User: Which surface does this nanobody cover on its target, an MmcQ/YjbR family DNA-binding protein from a Chloroflexota bacterium?

Target: MTDRSNGHGPSDLAAAVELAVAGLDDVERREAESAVEFARAGRVFAVVEGQSASYRLTPAVARAALGTPDTTPSQRGSDWVTFRPLTLDRFALDRAIAWLESAWRKAAT

Starting nanobody: QVQLVESGGGLVQAGGSLRLSCAASGFTISGAGVAWYRQAPGKEREWVAAIDNKEKPEKYADSVKGRFTISRDNAKNTVYLQMNSLKPEDTAVYYCYVIRRRNYWGQGTQVTVSA

The predicted pose of the binder on its target:
Amino acid sequence: MTDRSNGHGPSDLAAAVELAVAGLDDVERREAESAVEFARAGRVFAVVEGQSASYRLTPAVARAALGTPDTTPSQRGSDWVTFRPLTLDRFALDRAIAWLESAWRKAAT
Amino acid sequence: QVQLVESGGGLVQAGGSLRLSCAASGFTISGAGVAWYRQAPGKEREWVAAIDNKEKPEKYADSVKGRFTISRDNAKNTVYLQMNSLKPEDTAVYYCYVIRRRNYWGQGTQVTVSA
């Protein structure tokens, strides 16, 4: 059965972010009570919690992200976007990974 | 069709070793990042290790660093998790996970470490 992937683990979004992080340099991973935080040089740039991921993005990228489905402003700050996809299809997955990489690049400075 | 099949689990005494396999079909594993997760009874599934398709070092959870090694064998289209110095707290169902256009989980293999 080829498409049974969603039944066996942490949220599929959380798992996708974790795997994508494995391909990024200099990431510190911290488990908190209900969330996993990812930081670069002490600057948290992404957080997975339950069925959502939050990203610290440049204003331009955040504005673009908020124009796409399943995104909301984050309580973490004005430069943060929360993504909570109803279905983790190929397009949602591409967005989640692209925002992760963008946040990681922003965290370099 | 993409499928992942875990194998190599079993019962082992503390201090022992096991090697888990994640065999892929329907895609070439060498072109993908792969992660191992585990789920102990009554606990949330947790990340264990990951190997990507780049030059970057493999990544490990702190609880397994120095004891577990993830590797790939492109000729067999398989990723391995070598587990050494096993402890009872390593007892769990172990799953492999991959992303190729969508996410995929294997069905899991049980590892039981007795005191």
């Amino acid at each position: 059965m080829t498409d049974r992937s969603n039944g066996h683990g942490p949220s599929d979004l959380a798992a996708a972010v974790e795997l994508a992080v494995a391909g990024l340099d200099d990431v510190e991973r911290r488990e908190a009570e209900s969330a996993v935080e990812f930081a670069r040089a002490g600057r948290v740039f992404a957080v997975v919690e339950g069925q959502s991921a939050s990203y610290r993005l440049t204003p331009a990228v955040a504005r673009a992200a908020l124009g796409t489905p399943d995104t909301t402003p984050s309580q973490r700050g004005s430069d943060w976007v929360t993504f909570r996809p109803l279905t983790l299809d190929r397009f949602a997955l591409d967005r989640a990974i692209a925002w992760l990489e963008s946040a990681w690049r922003k965290a370099a400075t | 069709q993409v499928q992942l099949v875990e194998s190599g689990g079993g019962l082992v005494q503390a201090g022992g070793s096991l090697r888990l396999s994640c065999a892929a079909s329907g895609f070439t594993i060498s072109g993908a990042g792969v992660a191992w997760y585990r789920q102990a009874p009554g606990k949330e599934r947790e990340w264990v290790a990951a190997i990507d398709n780049k030059e970057k070092p493999e990544k490990y959870a702190d609880s397994v660093k120095g004891r577990f090694t993830i590797s790939r064998d492109n000729a067999k289209n398989t990723v391995y998790l070598q587990m050494n110095s096993l402890k009872p707290e390593d007892t769990a169902v172990y799953y492999c996970y991959v992303i190729r256009r969508r996410n995929y989980w294997g069905q899991g293999t049980q590892v039981t470490v007795s005191a």

Reply: It covers a largely nonpolar helix face formed by target Ala15, Ala16, Leu19, Ala22 and Gly23, along with the preceding loop and Leu93 on another helix. Target Asp12, Asp25, Arg29 and Arg90 give this patch a charged border. Numbering runs sequentially along each chain, without an antibody scheme. All structures and binding effects here are predicted rather than measured.

User: What does mutating binder tyrosine 97 to tryptophan do?

Reply: Tyr97, in CDR3, lies against target Ala15, Ala16 and Leu19 and hydrogen-bonds to the Ala16 backbone. The variant ranks worse than the starting design. It has no reliable pose, though the larger ring may fit poorly against the helix.

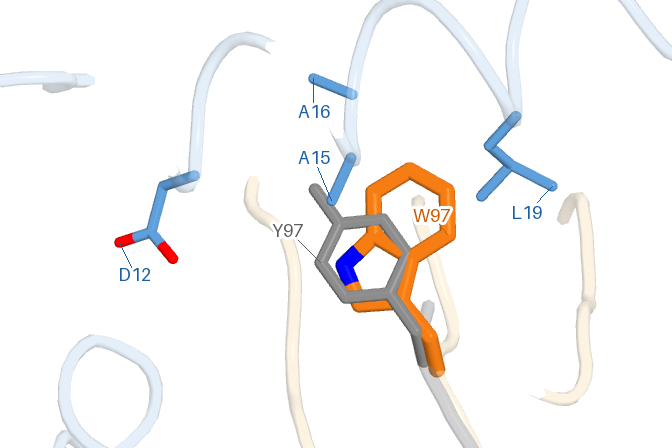
Tyrosine 97 to tryptophan is overlaid on the earlier pose, with the old side chain gray, the new one orange, and target Asp12, Ala15, Ala16 and Leu19 blue. Only one of the repeated predictions is pictured each time, with dashes for its possible hydrogen bonds; the text follows the consensus of the predictions, so the two can differ.

User: And binder tyrosine 104 to histidine?

Reply: This CDR3 tyrosine has no consistent contact with the target. The variant comes out behind in the prediction. Its placement is uncertain, and the contacts do not explain the loss.

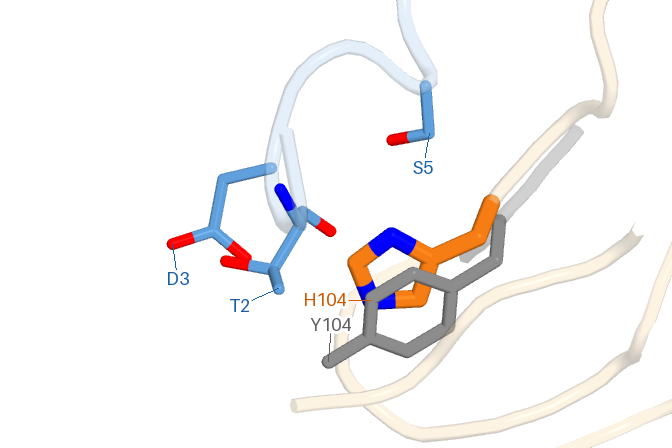
Tyrosine 104 to histidine is overlaid on the earlier pose near target Thr2, Asp3 and Ser5.

User: What about binder tyrosine 97 to valine?

Reply: This removes the ring lying on the target helix and the hydroxyl bonded to its backbone. The variant is predicted to bind more weakly. No dependable pose emerges, but valine is plausibly too short to replace those contacts.

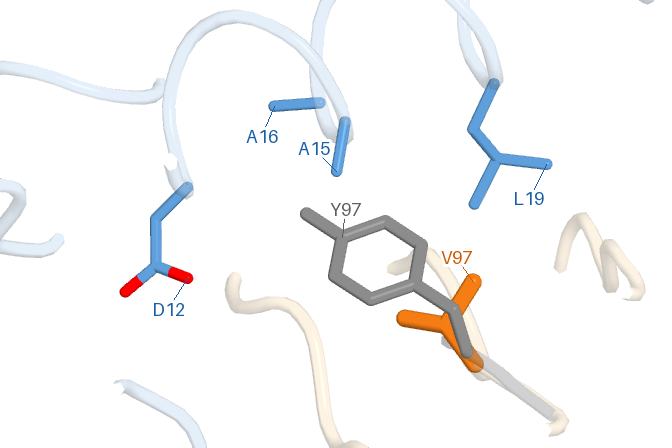
Tyrosine 97 to valine is overlaid on the earlier pose beside target Ala15, Ala16 and Leu19.

User: How does binder asparagine 103 to glutamine fare?

Reply: Asn103, in CDR3, rests against target Asp12. The variant ranks lower. The longer amide may suit this spot less well, although the geometry is too uncertain to tell.

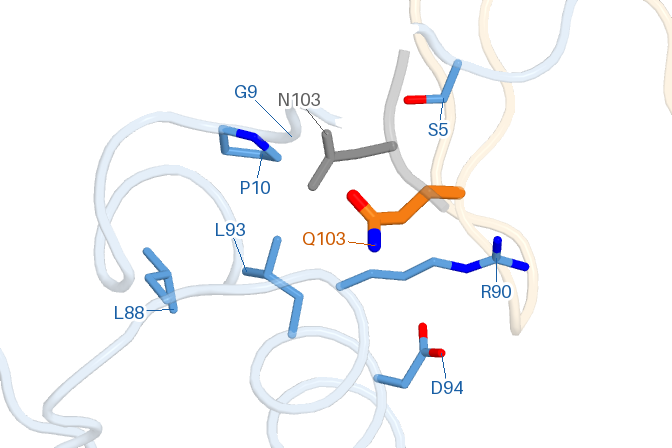
Asparagine 103 to glutamine is shown with target Ser5, Pro10, Arg90 and Leu93.

User: And binder asparagine 103 to valine?

Reply: The amide beside target Asp12 gives way to a small, branched hydrocarbon. This mutation is predicted to be damaging. Without a trustworthy pose, the cause is unclear.

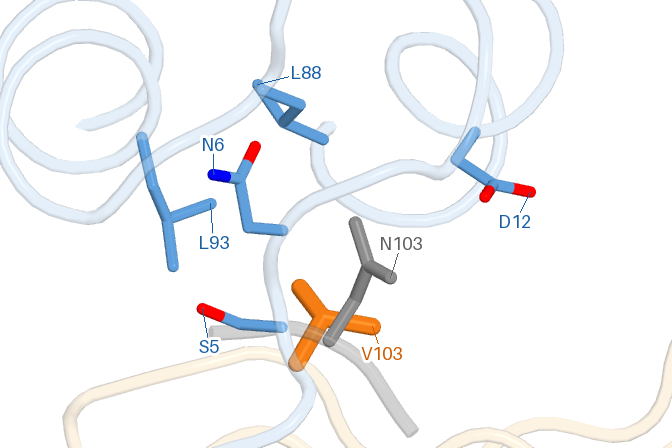
Asparagine 103 to valine appears with target Asp12, Leu88 and Leu93.

User: What happens with binder arginine 102 to glutamine?

Reply: Arg102, in CDR3, only grazes target Leu93. The variant ranks worse, so the starting sequence remains the working design. The complex cannot be placed reliably, and so marginal a contact offers little explanation.

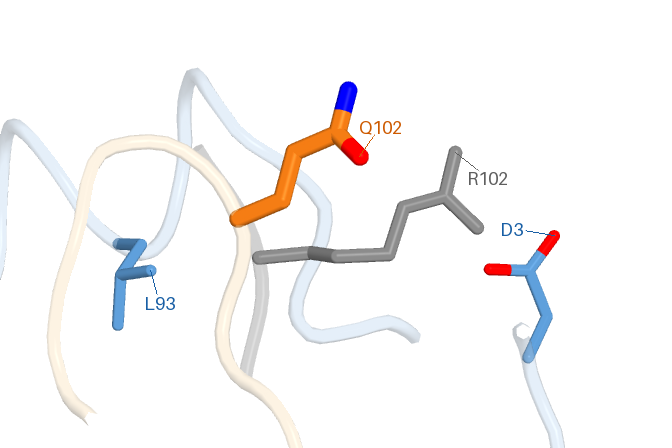
Arginine 102 to glutamine is overlaid on the earlier pose near target Asp3 and Leu93.

User: What about binder aspartate 52 to methionine?

Reply: Asp52, in CDR2, touches target Gly23. The variant is predicted to bind far more tightly and becomes the working design. Met52 covers both Ala22 and Gly23 on the target. A flexible nonpolar chain probably suits this patch better than a carboxylate, which is costly to shield from water. The gain comes despite binder Arg45 now approaching the similarly charged target Arg4.

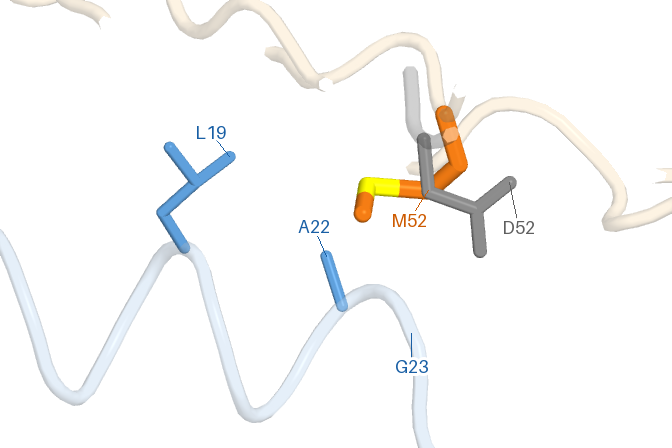
Aspartate 52 to methionine is shown beside target Leu19, Ala22 and Gly23.

User: On that background, what does binder arginine 102 to leucine do?

Reply: Arg102 still just brushes target Leu93. The variant comes out far behind the working design in the prediction. It has no reliable pose, leaving the size of the loss unexplained.

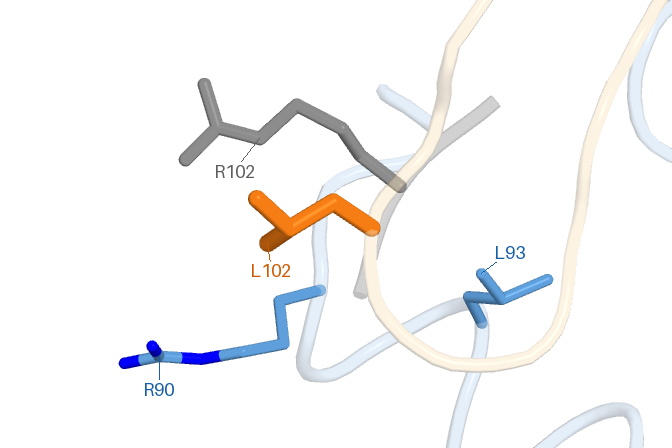
Arginine 102 to leucine appears with target Arg90 and Leu93.

User: And binder asparagine 103 to aspartate?

Reply: Asn103 still sits against target Asp12. The variant ranks lower. The nanobody adopts a different pose, in which Asp103 forms a salt bridge with target Arg90. Repulsion from target Asp12 may drive that shift, and a new salt bridge need not improve the interface as a whole.

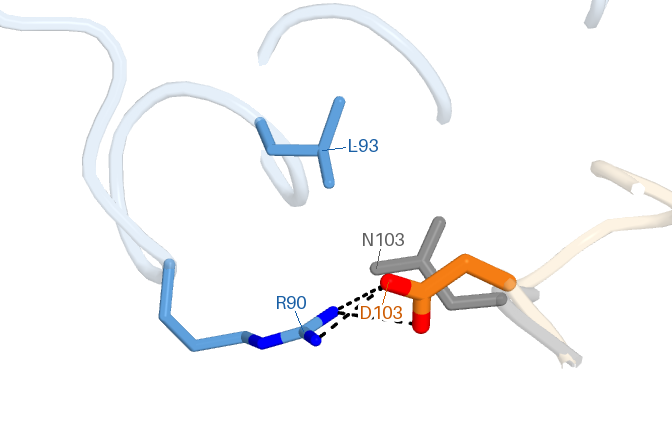
Asparagine 103 to aspartate is shown near target Arg90 and Leu93, with the old binder overlaid on the new pose.

User: How does binder isoleucine 99 to phenylalanine fare?

Reply: In the working design, this CDR3 isoleucine nestles against target Ala16 and Leu19. The mutation is predicted to be severely damaging. Phe99 touches target Leu93 instead, while binder Met52 picks up target Leu19. The ring may be too bulky for the space isoleucine fills against the helix.

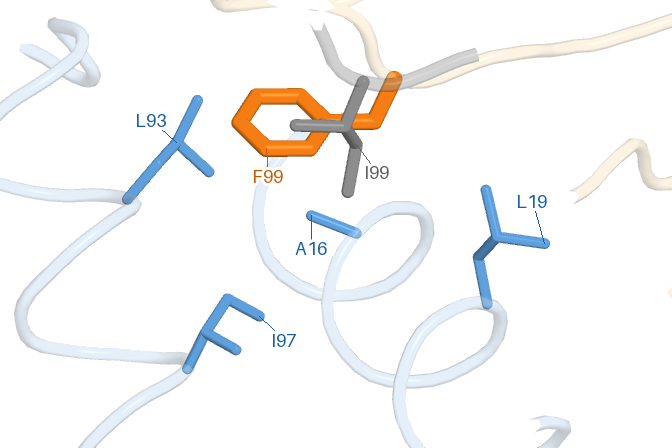
Isoleucine 99 to phenylalanine is shown among target Ala16, Leu19, Leu93 and Ile97.

User: What about binder alanine 35 to valine?

Reply: Ala35, in CDR1, makes glancing contact with target Leu19. The variant ranks far worse. Its pose is uncertain, but there may be no room for two more methyl groups.

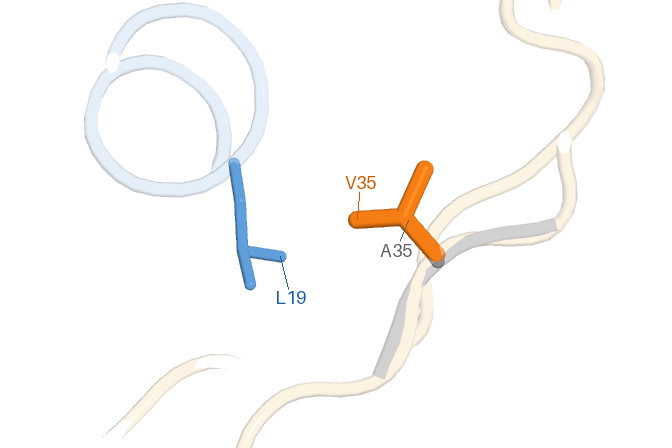
Alanine 35 to valine is overlaid on the earlier pose beside target Leu19.

User: And binder asparagine 103 to isoleucine?

Reply: The asparagine's partner is again target Asp12. This variant ranks better, so Ile103 joins Met52 in the working design. Ile103 keeps the Asp12 contact, and binder Met52 reaches target Leu19. Binder Tyr97 leaves target Ala16 and moves its hydrogen bond to the Ala15 backbone, while binder Lys59 loses its hydrogen bond to target Ala22.

The benefit may come from this resettling along the helix. Nonpolar character alone is a doubtful explanation, since valine ranks lower here, albeit in a design without Met52.

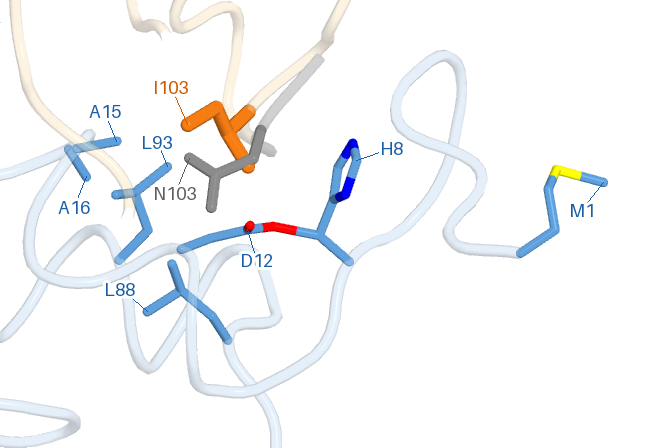
Asparagine 103 to isoleucine appears with target Asp12, Ala15, Ala16 and Leu93.

User: On that background, what does binder arginine 102 to leucine do?

Reply: Arg102 again only skims target Leu93. This time the variant comes out ahead in the prediction, and Leu102 is carried forward. It lies against target Arg90. Binder Asp62 also gains a backbone hydrogen bond with target Glu31, though their negative charges come close.

Removing a positive charge near target Arg90 may help, but that cannot be the whole reason, given the earlier losses with glutamine and leucine. The two leucine variants differ only at binder position 103, which suggests that Ile103 lets the loop position Leu102 usefully.

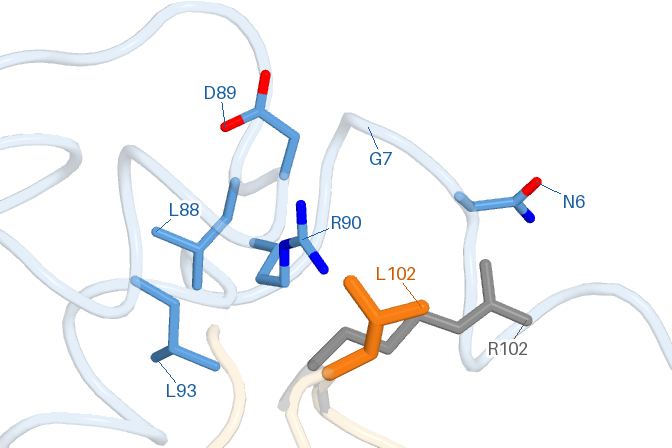
Arginine 102 to leucine is shown with target Leu88, Asp89, Arg90 and Leu93.

User: What happens with binder tyrosine 97 to arginine?

Reply: Tyr97 now rests on target Ala15 and Leu19 and hydrogen-bonds to the Ala15 backbone. The variant is predicted to bind far more weakly. No dependable pose emerges, but a charged side chain is probably a poor match for this nonpolar face.

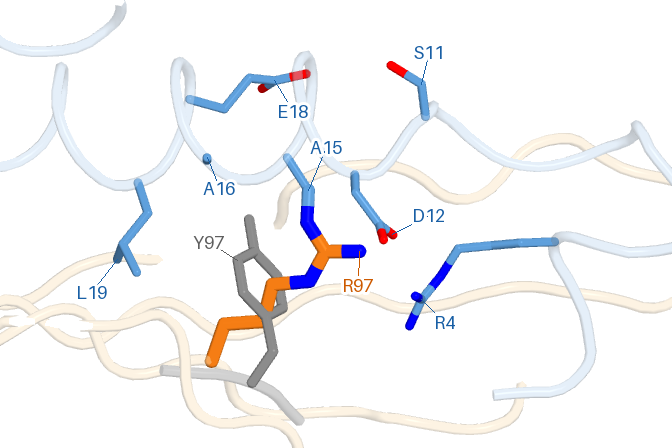
Tyrosine 97 to arginine appears with target Asp12, Ala15, Glu18 and Leu19.

User: What about binder tyrosine 97 to phenylalanine together with isoleucine 99 to leucine?

Reply: Tyr97 has those same contacts, and Ile99 here touches target Ala16, Leu19, Leu93 and Ile97. The pair ranks far lower. Phe97 covers target Ala15, Ala16 and Leu19 without the hydrogen bond, and Leu99 loses target Leu93, which binder Ile103 picks up. Binder Trp47 and Asp62 also lose contact with target Glu18 and Glu31, respectively. The missing hydroxyl, the altered branching or both could be responsible.

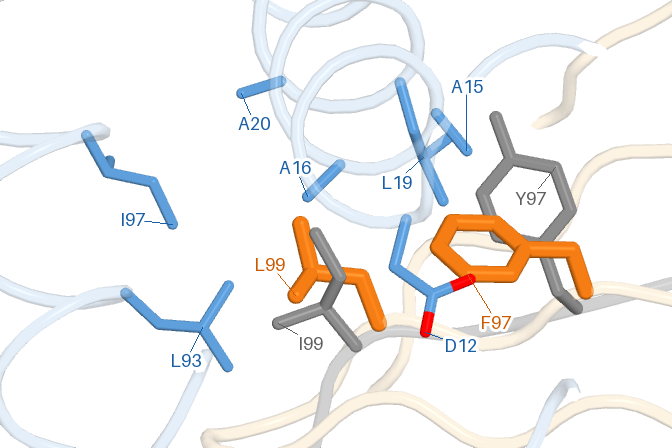
Tyrosine 97 to phenylalanine and isoleucine 99 to leucine are shown with target Ala15, Ala16, Leu19, Leu93 and Ile97.

User: And binder alanine 35 to valine with alanine 50 to tryptophan?

Reply: Both alanines lightly touch target Leu19, and Ala50, in CDR2, also grazes target Ala22. The combination is predicted to be strongly damaging. Its placement is unreliable, though crowding is plausible. Val35 alone ranks far worse on an earlier background, so the effect of Trp50 is unknown.

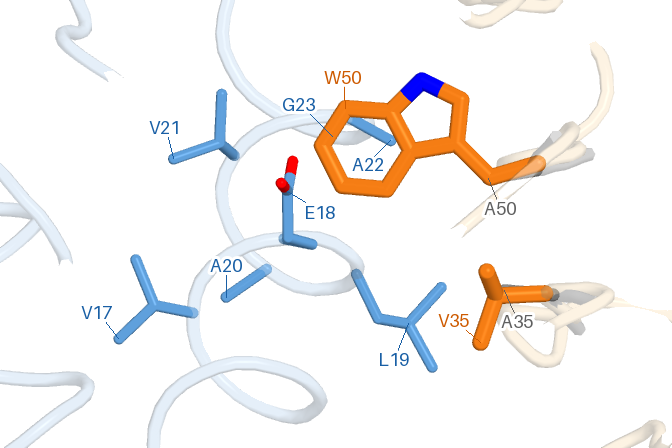
Alanine 35 to valine and alanine 50 to tryptophan are overlaid on the earlier pose near target Glu18, Leu19 and Ala22.

User: What about binder glycine 31 to isoleucine with valine 34 to methionine?

Reply: Both lie in CDR1, where Gly31 has no lasting target contact and Val34 just reaches target Leu19. The variant ranks higher, and both mutations enter the working design. Ile31 still lacks a steady partner, Met34 only brushes target Leu19, and binder Lys56 gains contact with target Gly23. An indirect effect on loop shape is possible, but the contacts explain little, and neither mutation can be credited alone.

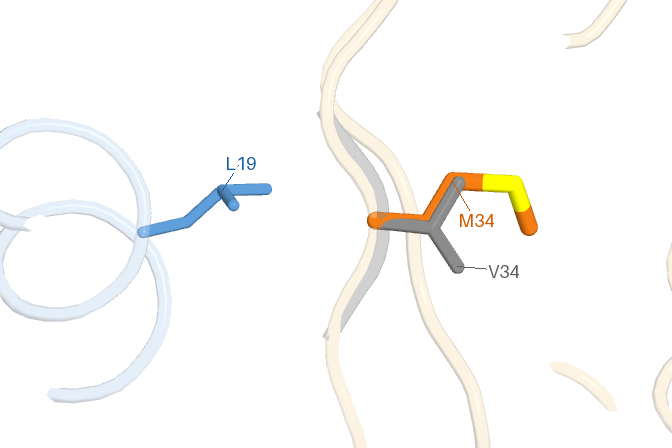
Valine 34 to methionine is shown beside target Leu19.

User: Which design ranks best overall?

Reply: The working design with Ile31, Met34, Met52, Leu102 and Ile103 does. It ranks far better than the start, and its interface is predicted with confidence.

Its sequence is: QVQLVESGGGLVQAGGSLRLSCAASGFTISIAGMAWYRQAPGKEREWVAAIMNKEKPEKYADSVKGRFTISRDNAKNTVYLQMNSLKPEDTAVYYCYVIRRLIYWGQGTQVTVSA

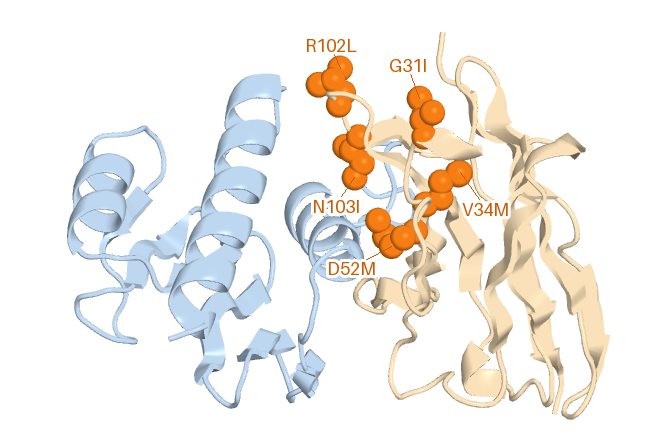
The whole final complex shows the target in pale blue and the binder in pale orange, with side chains that differ from the start as orange spheres.

User: What does this target want from a binder?

Reply: The predictions favor closely fitted, mostly nonpolar side chains along the target helix. Binder Tyr97 supplies a ring against target Ala15 and Leu19 plus a backbone hydrogen bond, Ile99 fits among target Ala16, Leu19 and Leu93, and Met52 covers target Ala22 and Gly23. At the edge, they favor binder Ile103 against target Asp12 and, with it in place, Leu102 against target Asp89 and Arg90. Binder Ile31 and Met34 are favored as a pair.

Several unmutated binder residues complete the modelled interface. Tyr37, Arg45 and Trp105 gather around target Pro10, Trp105 hydrogen-bonds to target Asp12, Trp47 rests on target Glu18 and Arg29, and Lys56 forms a salt bridge with target Asp25.

On the binder, the predictions argue against replacing Tyr97, adding bulk at 35 or 99, placing aspartate at 52 or 103, or putting histidine at 104. They also favor judging each mutation alongside its neighbors, since the same leucine at 102 is predicted to be damaging beside Asn103 and advantageous beside Ile103.